User: The target is an ArsR family transcriptional regulator from Actinomycetota.

Target sequence (residues cited without a prefix): MTTAIAALTDDHCRALAKVAERPRRHDRLVVDLSDDLPGAGATDRGAEALVWLDAHGLASGPSSALGVWQLTSRGRAMLGQVQSRVGGQ

Starting antibody Fv (heavy chain H: and light chain L:, each numbered sequentially): VH: EVQLVESGPGLVQPSQSLSITCTVSGFSPKYYIIHWVRQSPGKGLEWLGVIYWNGSTEYNAAFISRLSITKDNSKSQVFFKMNSLQPNDTAVYYCDRKDFNKYYFDYWGQGTLVTVSA VL: DVLMTQSPLSLPVSLGDQASISCRSSQTDGGGGGNELLEWYLQKPGQSPKLLIYKVSNRAYGVPDRFSGSGSGTDFTLKISRVEAEDLGVYYCFQTTLDGYTFGGGTKLEIK

Co-folded model of the target and the binder:
Amino acid sequence: MTTAIAALTDDHCRALAKVAERPRRHDRLVVDLSDDLPGAGATDRGAEALVWLDAHGLASGPSSALGVWQLTSRGRAMLGQVQSRVGGQ
Amino acid sequence: EVQLVESGPGLVQPSQSLSITCTVSGFSPKYYIIHWVRQSPGKGLEWLGVIYWNGSTEYNAAFISRLSITKDNSKSQVFFKMNSLQPNDTAVYYCDRKDFNKYYFDYWGQGTLVTVSA
Amino acid sequence: DVLMTQSPLSLPVSLGDQASISCRSSQTDGGGGGNELLEWYLQKPGQSPKLLIYKVSNRAYGVPDRFSGSGSGTDFTLKISRVEAEDLGVYYCFQTTLDGYTFGGGTKLEIK
């Protein structure tokens, strides 16, 4: 399944960037991401965005003894495109 | 409303396996994570493990060799299995969904007492 | 391996006293600067644990303002400004780190 950059919401883009910063367990990442999300329901939206990234092959959630989020190769490429788009508007 | 209910055997013989079912309602385990915690007179609360929305698990290192957590999303059930029980495994066992939003609600079952005969 | 050390193990008080409970972790959770995932729970006999404080210092829904949490890094404190009878029970800290999830050993708050 290939996800186009136009399908990403702002929450998805913020989630991609947050996953890329450093390895974190799910609970830590949800809180850190939620602190960056504007508006109501930030924690639920953060968790939903992360699950969405996992389902679309852009990030891998906890699946091993390490238990941390990581971007996939596809997710790193998508983040690069997102950051070029945001920077250029 | 979010609810979690543990169902377990009550009494277990030494060396036997423990199986507990956590039945959830008001949310789907397909999209959330569930922690397992126990409480014993000697050690208080102990975190045992967690199952994630995608079925991946993590376990407390002290229990990893004898603990298995699985789930069935279609039945809204999470399954806890622990092998080789001994008397010091006597405890109340809980399933727990933590919520980290602005209103921070923590959803625990009422717990199920498991006694391992001496 | 993360160790959470609570002190004291038992804290006898009179109603109306201030109480202070300490929790120390063997390592930080990587959050830094008071953004640690450190929680406080109260458990009464026969009941499930109830969340009091999350993210070091934020009161959970419905928790009275006589409860306050503070700390950073590896050292955290729960304070109760005026102990009431409904506050009696066992208090636990809980932390999420890169190495896993850990409860403290508990502090029993009881009447002198």
């Amino acid at each position: 399944m290939t996800t186009a950059i136009a399908a990403l919401t702002d929450d998805h883009c913020r989630a991609l960037a947050k996953v890329a910063e450093r390895p974190r367990r799910h609970d830590r990442l949800v809180v850190d991401l939620s602190d960056d999300l504007p508006g109501a329901g930030a924690t639920d939206r953060g968790a939903e965005a992360l699950v969405w990234l996992d389902a679309h092959g852009l990030a891998s959630g906890p699946s091993s003894a390490l238990g941390v989020w990581q971007l996939t190769s596809r997710g790193r490429a998508m983040l690069g495109q997102v950051q070029s788009r945001v920077g250029g508007q | 409303e979010v609810q979690l209910v543990e169902s377990g055997p009550g009494l277990v013989q030494p060396s036997q396996s423990l199986s507990i079912t956590c039945t959830v309602s008001g949310f789907s385990p397909k999209y959330y994570i569930i922690h397992w915690v126990r409480q014993s007179p000697g050690k208080g609360l102990e975190w045992l493990g967690v199952i994630y929305w995608n079925g991946s698990t993590e376990y407390n290192a002290a229990f990893i060799s004898r603990l298995s957590i699985t789930k069935d999303n279609s039945k809204s059930q999470v399954f806890f299995k622990m092998n080789s029980l001994q008397p010091n495994d006597t405890a109340v066992y809980y399933c727990d969904r933590k919520d980290f939003n602005k209103y921070y609600f923590d959803y625990w079952g009422q717990g199920t007492l498991v006694t391992v005969s001496a | 391996d993360v160790l959470m050390t609570q002190s004291p193990l038992s804290l006898p008080v009179s109603l109306g006293d201030q109480a202070s409970i300490s929790c120390r972790s063997s390592q930080t959770d990587g959050g830094g600067g008071g953004n640690e995932l450190l929680e406080w729970y109260l458990q009464k006999p026969g009941q499930s644990p109830k969340l009091l404080i999350y993210k070091v210092s934020n009161r959970a829904y419905g928790v009275p303002d006589r409860f306050s949490g503070s700390g950073s890094g590896t050292d955290f404190t729960l304070k109760i400004s005026r102990v009431e009878a409904e506050d009696l029970g066992v208090y636990y800290c809980f932390q999420t780190t890169l190495d896993g999830y850990t409860f403290g050993g508990g502090t029993k708050l009881e009447i002198k």

Model: All structures and binding effects here are computed rather than measured, so they may be mistaken.

User: Is H:Y52→F/H:N101→L/L:D29→E predicted to make the antibody less effective at binding the target?

Model: Yes, far less effective. In the starting design, H:Y52 rests against target P62, H:N101 grazes T43 and D44, and L:D29 forms a salt bridge with R28. The mutant has no reliable pose, so the loss cannot be traced to one edit. The starting sequence remains the working design.

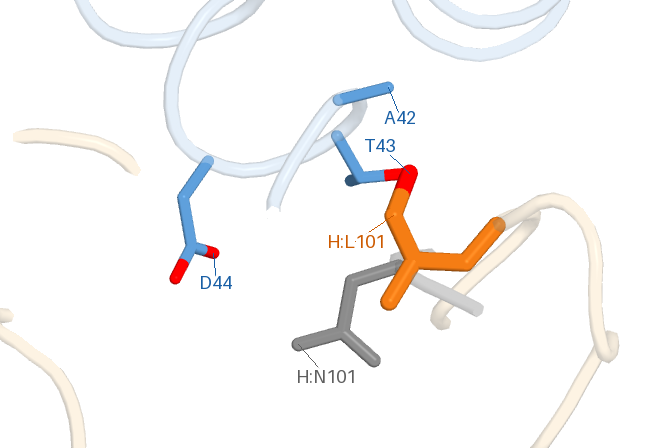
H:N101→L beside target A42, T43 and D44, with the old side chain gray, the new one orange and target residues blue. In every panel, a dashed line is a polar contact in that particular model; only those that persist from model to model count as bonds in the text.

User: Where does the H:F100→I mutant land relative to the working design?

Model: Above it in predicted binding, so the edit is kept. The phenylalanine in CDR-H3 lies against target D27, whereas the isoleucine makes a backbone hydrogen bond to target H26. Since that bond uses the main chain, the smaller, branched side chain probably helps by letting the loop settle differently.

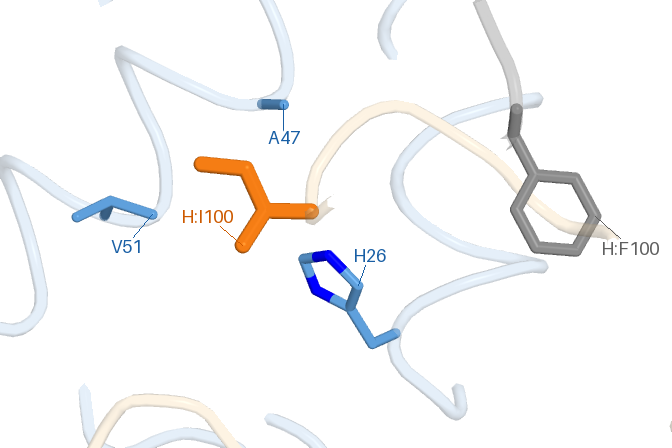
H:F100→I with target H26, A47 and V51, the old binder overlaid on the new pose.

User: What's the likely effect of H:N54→V?

Model: A predicted loss in binding. This CDR-H2 asparagine hydrogen-bonds to target D54, while valine only brushes it. A side chain with no hydrogen-bond donor seems a poor neighbor for that carboxylate. The asparagine stays.

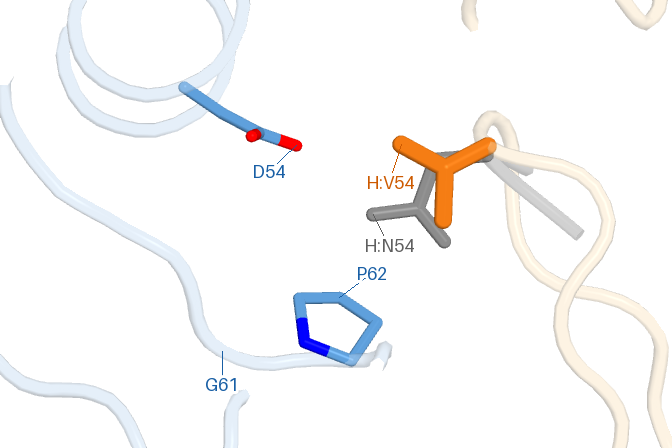
H:N54→V near target D54, G61 and P62.

User: Say whether H:Y52→F/H:N101→D raises predicted binding.

Model: It doesn't; it lowers it, and both edits are dropped. Phenylalanine keeps the tyrosine's contact with target P62. H:N101 now packs against T43 and D44 and hydrogen-bonds to D44; aspartate keeps the packing but replaces the bond with two negative charges close together. Repulsion is the likelier cause, though the edits are not separated.

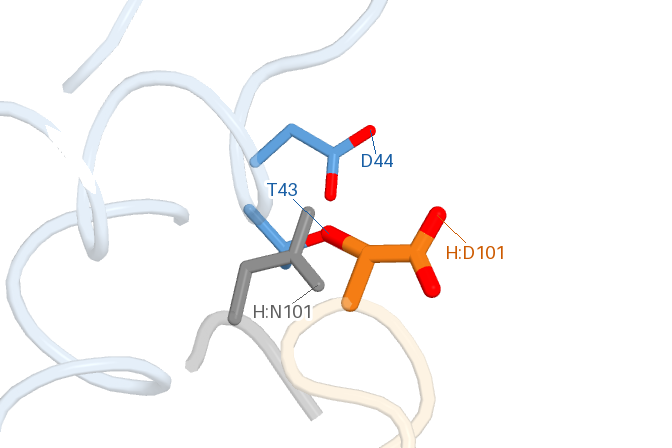
H:N101→D with target T43 and D44, the old binder overlaid on the new pose.

User: Does H:E58→Y/H:I100→L/L:L37→Y weaken the modelled binding?

Model: Yes, it does, and the pose shifts. H:Y58 gives up the glutamate's salt bridge with target R25 and leans on L66. H:L100 trades the backbone bond to target H26 for one to T43 and touches V31. L:Y37 keeps the leucine's contact with R28, loses D27, and hydrogen-bonds to R22 and D32.

Elsewhere, H:Y31 reaches target E48 and H:I33 reaches H26, but H:N54 loses its bond to D54 and H:N101 its packing on D44. The new contacts apparently fail to repay the old ones, and the working design stands.

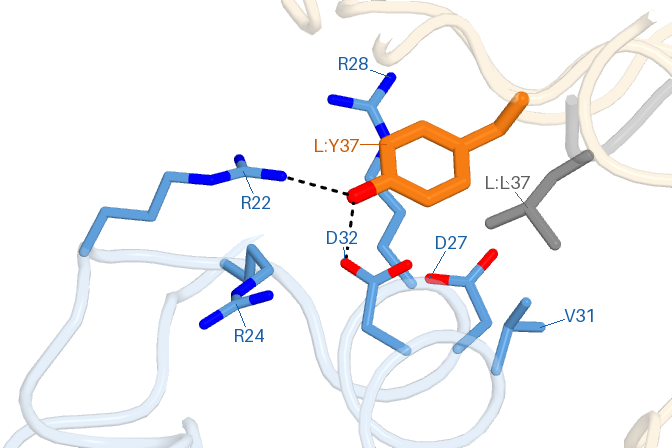
L:L37→Y among target R22, R24, D27, R28, V31 and D32.

User: How does H:Y31→R/H:T57→S compare with the working design?

Model: It is predicted to bind better, and both edits carry forward. H:Y31 in CDR-H1 has no stable contact, but arginine forms salt bridges with target D44 and E48, which sit one helical turn apart. H:T57 only skims S63 and S64, and serine makes no lasting contact. The arginine's match to the acidic patch is the plausible source of the gain, though it is not tested alone.

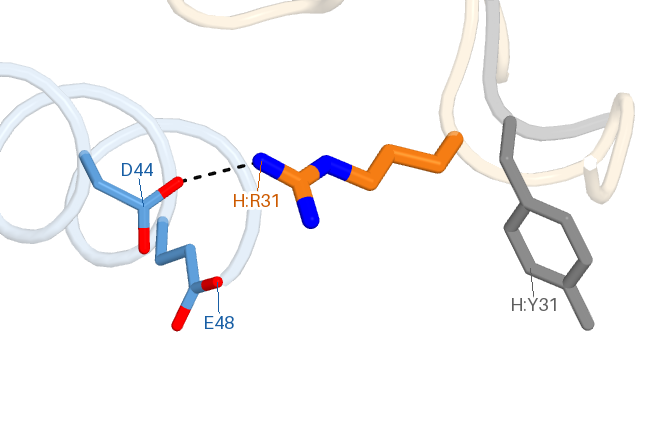
H:Y31→R with target D44 and E48.

User: What should we expect from H:I33→D?

Model: Likely no real change. The CDR-H1 isoleucine hardly touches target H26, and aspartate finds no steady partner. H:N54 switches its hydrogen bond from target D54 to the P62 backbone, H:Y52 gains one to R25, and H:I100 loses the packing it has on A47 and V51 in the working design. These changes may roughly cancel, and the edit is not kept.

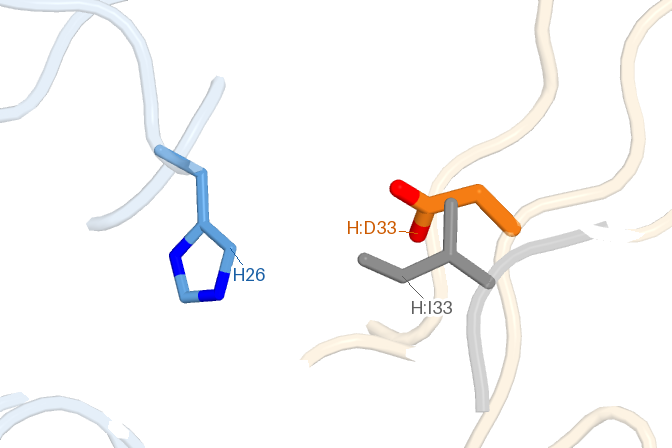
H:I33→D beside target H26.

User: Tell me whether H:Y52→W raises predicted binding.

Model: It doesn't; computed binding is flat. The larger ring in CDR-H2 keeps the contact with target P62 and extends to H26, while L:T96 and L:Y101 pick up contacts with D27. There seems to be room for tryptophan, but the extra contacts bring no clear benefit, so tyrosine stays.

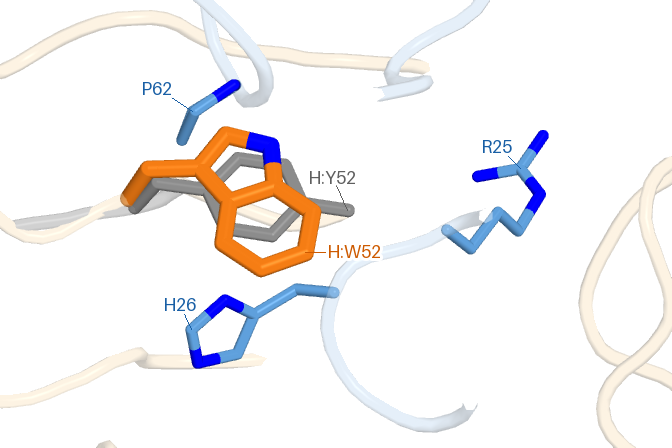
H:Y52→W with target R25, H26 and P62.

User: Is L:T96→K/L:T97→V/L:Y101→G expected to make the binder less effective?

Model: Yes, much less, and it is set aside. In the working design, these CDR-L3 residues face the target's R25 and D27: L:T97 makes a backbone hydrogen bond to R25, and the other two lightly touch both. The mutant cannot be placed with confidence. Lysine near an arginine, or glycine loosening the loop, could contribute, but neither explanation can be checked.

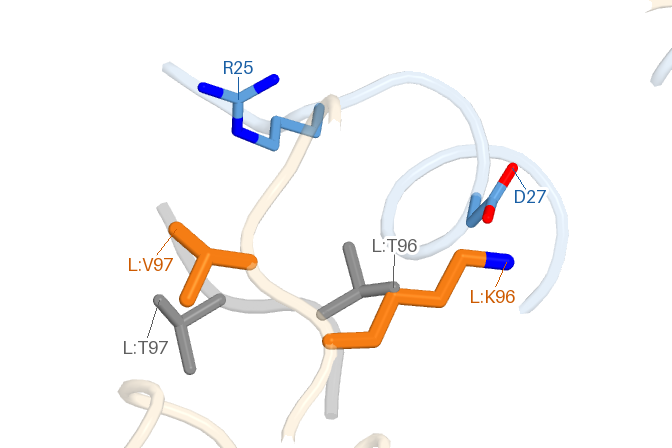
L:T96→K and L:T97→V with target R25 and D27, the mutant overlaid on the earlier design's pose.

User: Where does H:N54→H/L:T96→V/L:T97→N land?

Model: Above the working design in the predictions, and it takes that role. H:H54 hydrogen-bonds to the target's P62 backbone in place of the asparagine's bond to D54. L:V96 packs against D27, which threonine only grazes, and L:N97 preserves the backbone bond to R25.

H:S57 also gains a main-chain bond with target S64, and L:Y101 a hydrogen bond to D27, while H:W53 and H:S56 lose their contacts with P62. Histidine retains the hydrogen-bonding ability that valine lacks at H:54, but the credit belongs to the three edits together.

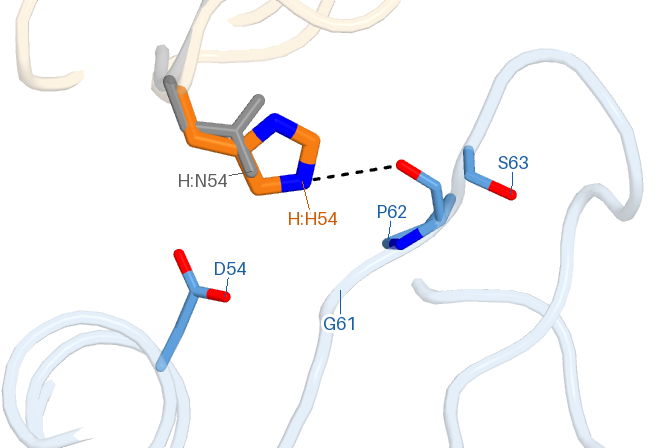
H:N54→H near target D54, G61, P62 and S63.

User: What's the likely effect of H:S57→T/H:I100→M?

Model: A drop in predicted binding, so neither is kept. Threonine still hydrogen-bonds to target S64. Methionine, however, loses the isoleucine's backbone bond to H26 and its packing on A47 and V51, and merely brushes V30. H:H54 and H:S56 add contacts with P62, but H:Y103 loses D27, and L:Y101 loses both R25 and D27. The long, flexible methionine may seat CDR-H3 less well than compact isoleucine.

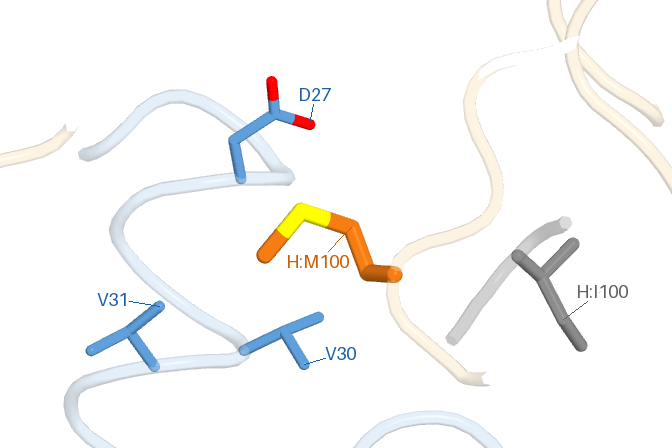
H:I100→M with target D27, V30 and V31, the old binder overlaid on the new pose.

User: Say whether L:D29→R improves the computed binding.

Model: It doesn't; it lowers it sharply. The CDR-L1 aspartate forms a salt bridge with target R28, while arginine has no stable contact, and new packing of L:V96 on R25 does not compensate. Reversing the charge removes an attraction and probably adds repulsion. As a lone edit, this is good evidence for keeping the aspartate.

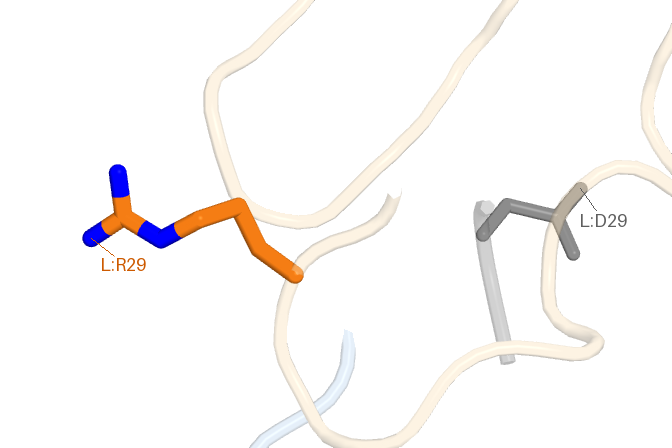
L:D29→R, with the old binder overlaid on the new pose and no target residue close enough to draw.

User: Does H:Y52→W/L:L37→N/L:G100→F reduce predicted binding?

Model: Yes, greatly, and no dependable pose emerges. In the working design, which stays, H:Y52 lies against target P62, L:L37 packs against D27 and R28, and L:G100 just reaches R25. Tryptophan alone is neutral in an earlier design, so suspicion falls on the light chain: asparagine may pack less well than leucine, or phenylalanine may crowd CDR-L3.

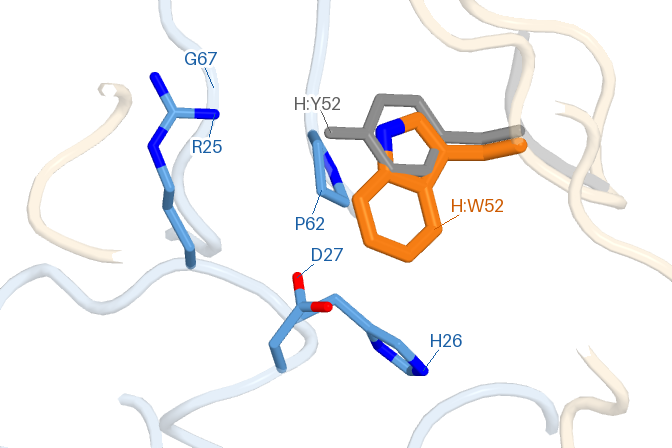
H:Y52→W with target R25, H26, D27, P62 and G67, the mutant overlaid on the earlier design's pose.

User: Where does H:H54→D/H:S57→T/H:Y103→E fall relative to the working design?

Model: Below it in predicted binding, so it is dropped. H:D54 loses the histidine's bond to the target's P62 backbone and sits near the like-charged target D54. H:T57 loses the main-chain bond with S64. H:E103 scarcely touches D27 and V31, where the tyrosine ring packs against both. H:W53 gains contacts with target D54 and P62, but placing two acids beside target aspartates probably costs more.

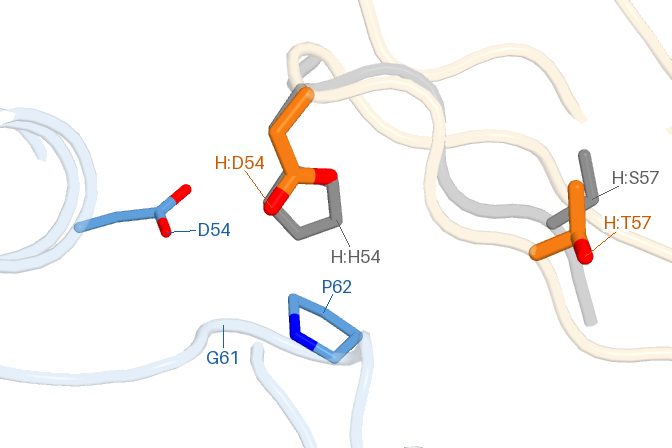
H:H54→D and H:S57→T with target D54, G61 and P62.

User: What is H:Y52→T/L:G31→Q/L:Y101→F likely to do?

Model: It is predicted to cause a large loss in binding, and the working design is unchanged. Threonine removes the ring that meets target P62, and glutamine replaces a flexible glycine at the edge of R28. L:Y101 packs against R25 and hydrogen-bonds to D27, and phenylalanine lacks its hydroxyl. With no trustworthy pose for the mutant, which change matters most is unknown.

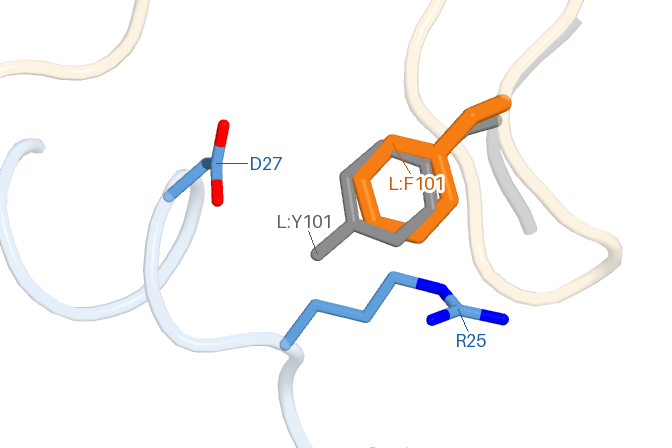
L:Y101→F with target R25 and D27.

User: Tell me whether H:S57→A/L:V96→L raises predicted binding.

Model: It doesn't; it lowers it, and both are discarded. Alanine loses the main-chain bond with target S64 and only skims S63 and S64. Leucine adds R25 to the valine's contact with D27, and L:N35 and L:L37 gain packing on V31. However, H:K98 loses its salt bridge with D27, H:N101 its bond to D44, and H:Y103 its packing on V31. The bulkier leucine may disturb the neighboring CDR-H3, though the alanine could also be responsible.

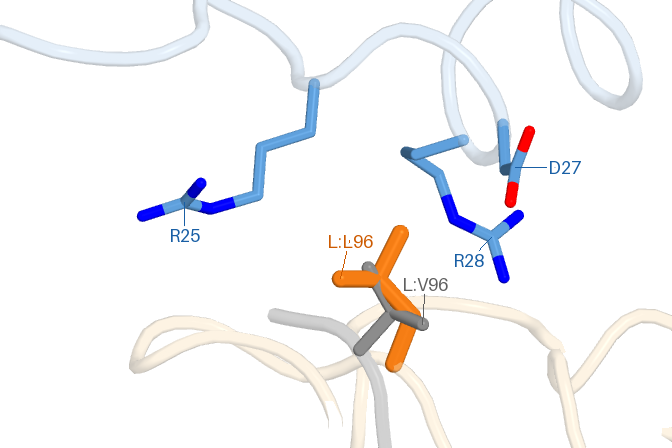
L:V96→L with target R25, D27 and R28.

User: Is H:I34→V/L:L98→Q predicted to make the binder less effective?

Model: No; about equally effective, so neither edit is adopted. H:34 makes no steady target contact with either side chain. L:Q98 keeps the leucine's backbone bond to target R25 and adds a hydrogen bond to the P23 backbone. That exposed bond may gain little over bonding to water.

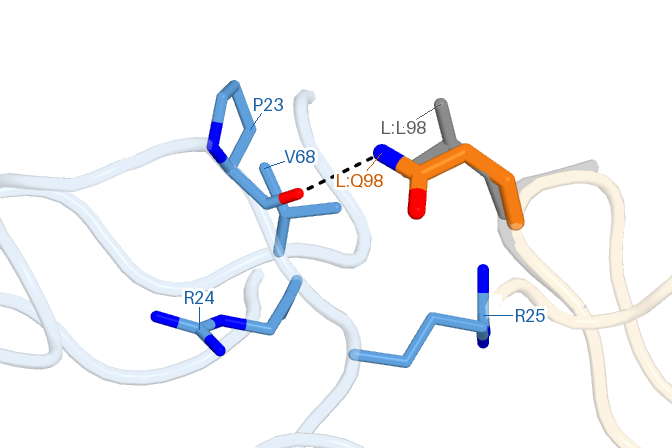
L:L98→Q with target P23, R24, R25 and V68.

User: Which design is best overall?

Model: The working design, carrying H:Y31→R/H:N54→H/H:T57→S/H:F100→I/L:T96→V/L:T97→N. It has a confidently modelled interface and is predicted to bind far better than the start.

Its sequence: VH: EVQLVESGPGLVQPSQSLSITCTVSGFSPKRYIIHWVRQSPGKGLEWLGVIYWHGSSEYNAAFISRLSITKDNSKSQVFFKMNSLQPNDTAVYYCDRKDINKYYFDYWGQGTLVTVSA VL: DVLMTQSPLSLPVSLGDQASISCRSSQTDGGGGGNELLEWYLQKPGQSPKLLIYKVSNRAYGVPDRFSGSGSGTDFTLKISRVEAEDLGVYYCFQVNLDGYTFGGGTKLEIK

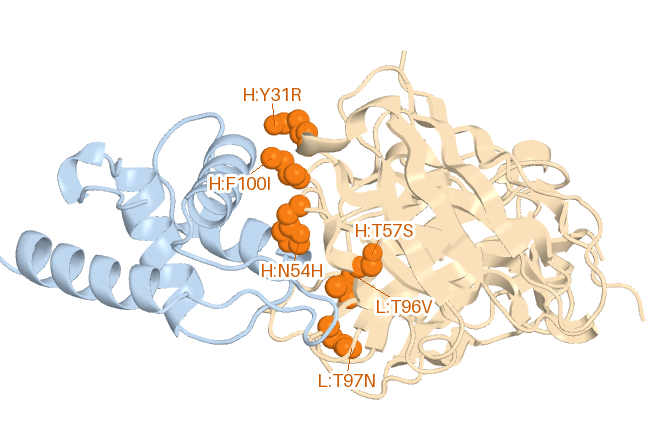
The whole final complex, with the target pale blue, the binder pale orange and side chains that differ from the start as orange spheres.

User: What does this target want from a binder?

Model: The predictions favor matching its charges patch by patch. The target's R28 and R25 pair with acids at L:D29 and H:E58, while its D44 and E48 pair with H:R31, and its D27 with H:K98. Neutral hydrogen-bonding side chains suit H:N101, beside D44, and H:54, where histidine reaches the P62 backbone.

They also favor compact, branched side chains at H:I100, against target A47 and V51, and L:V96, against D27. Aromatic rings supply much of the other packing: H:Y52 on P62, H:W53 on H26, V51 and W69, H:Y103 on D27 and V31, and L:Y101 on R25, with a hydrogen bond to D27. L:L37 covers D27 and R28, and backbone bonds tie L:N97 and L:L98 to R25 and H:S57 to S64.

The clearest things to avoid are a positive charge at L:29, valine at H:54 and a return to phenylalanine at H:100. Combined edits also argue, less firmly, against acids at H:54, H:101 or H:103, leucine or methionine at H:100, and giving up established salt bridges for extra packing.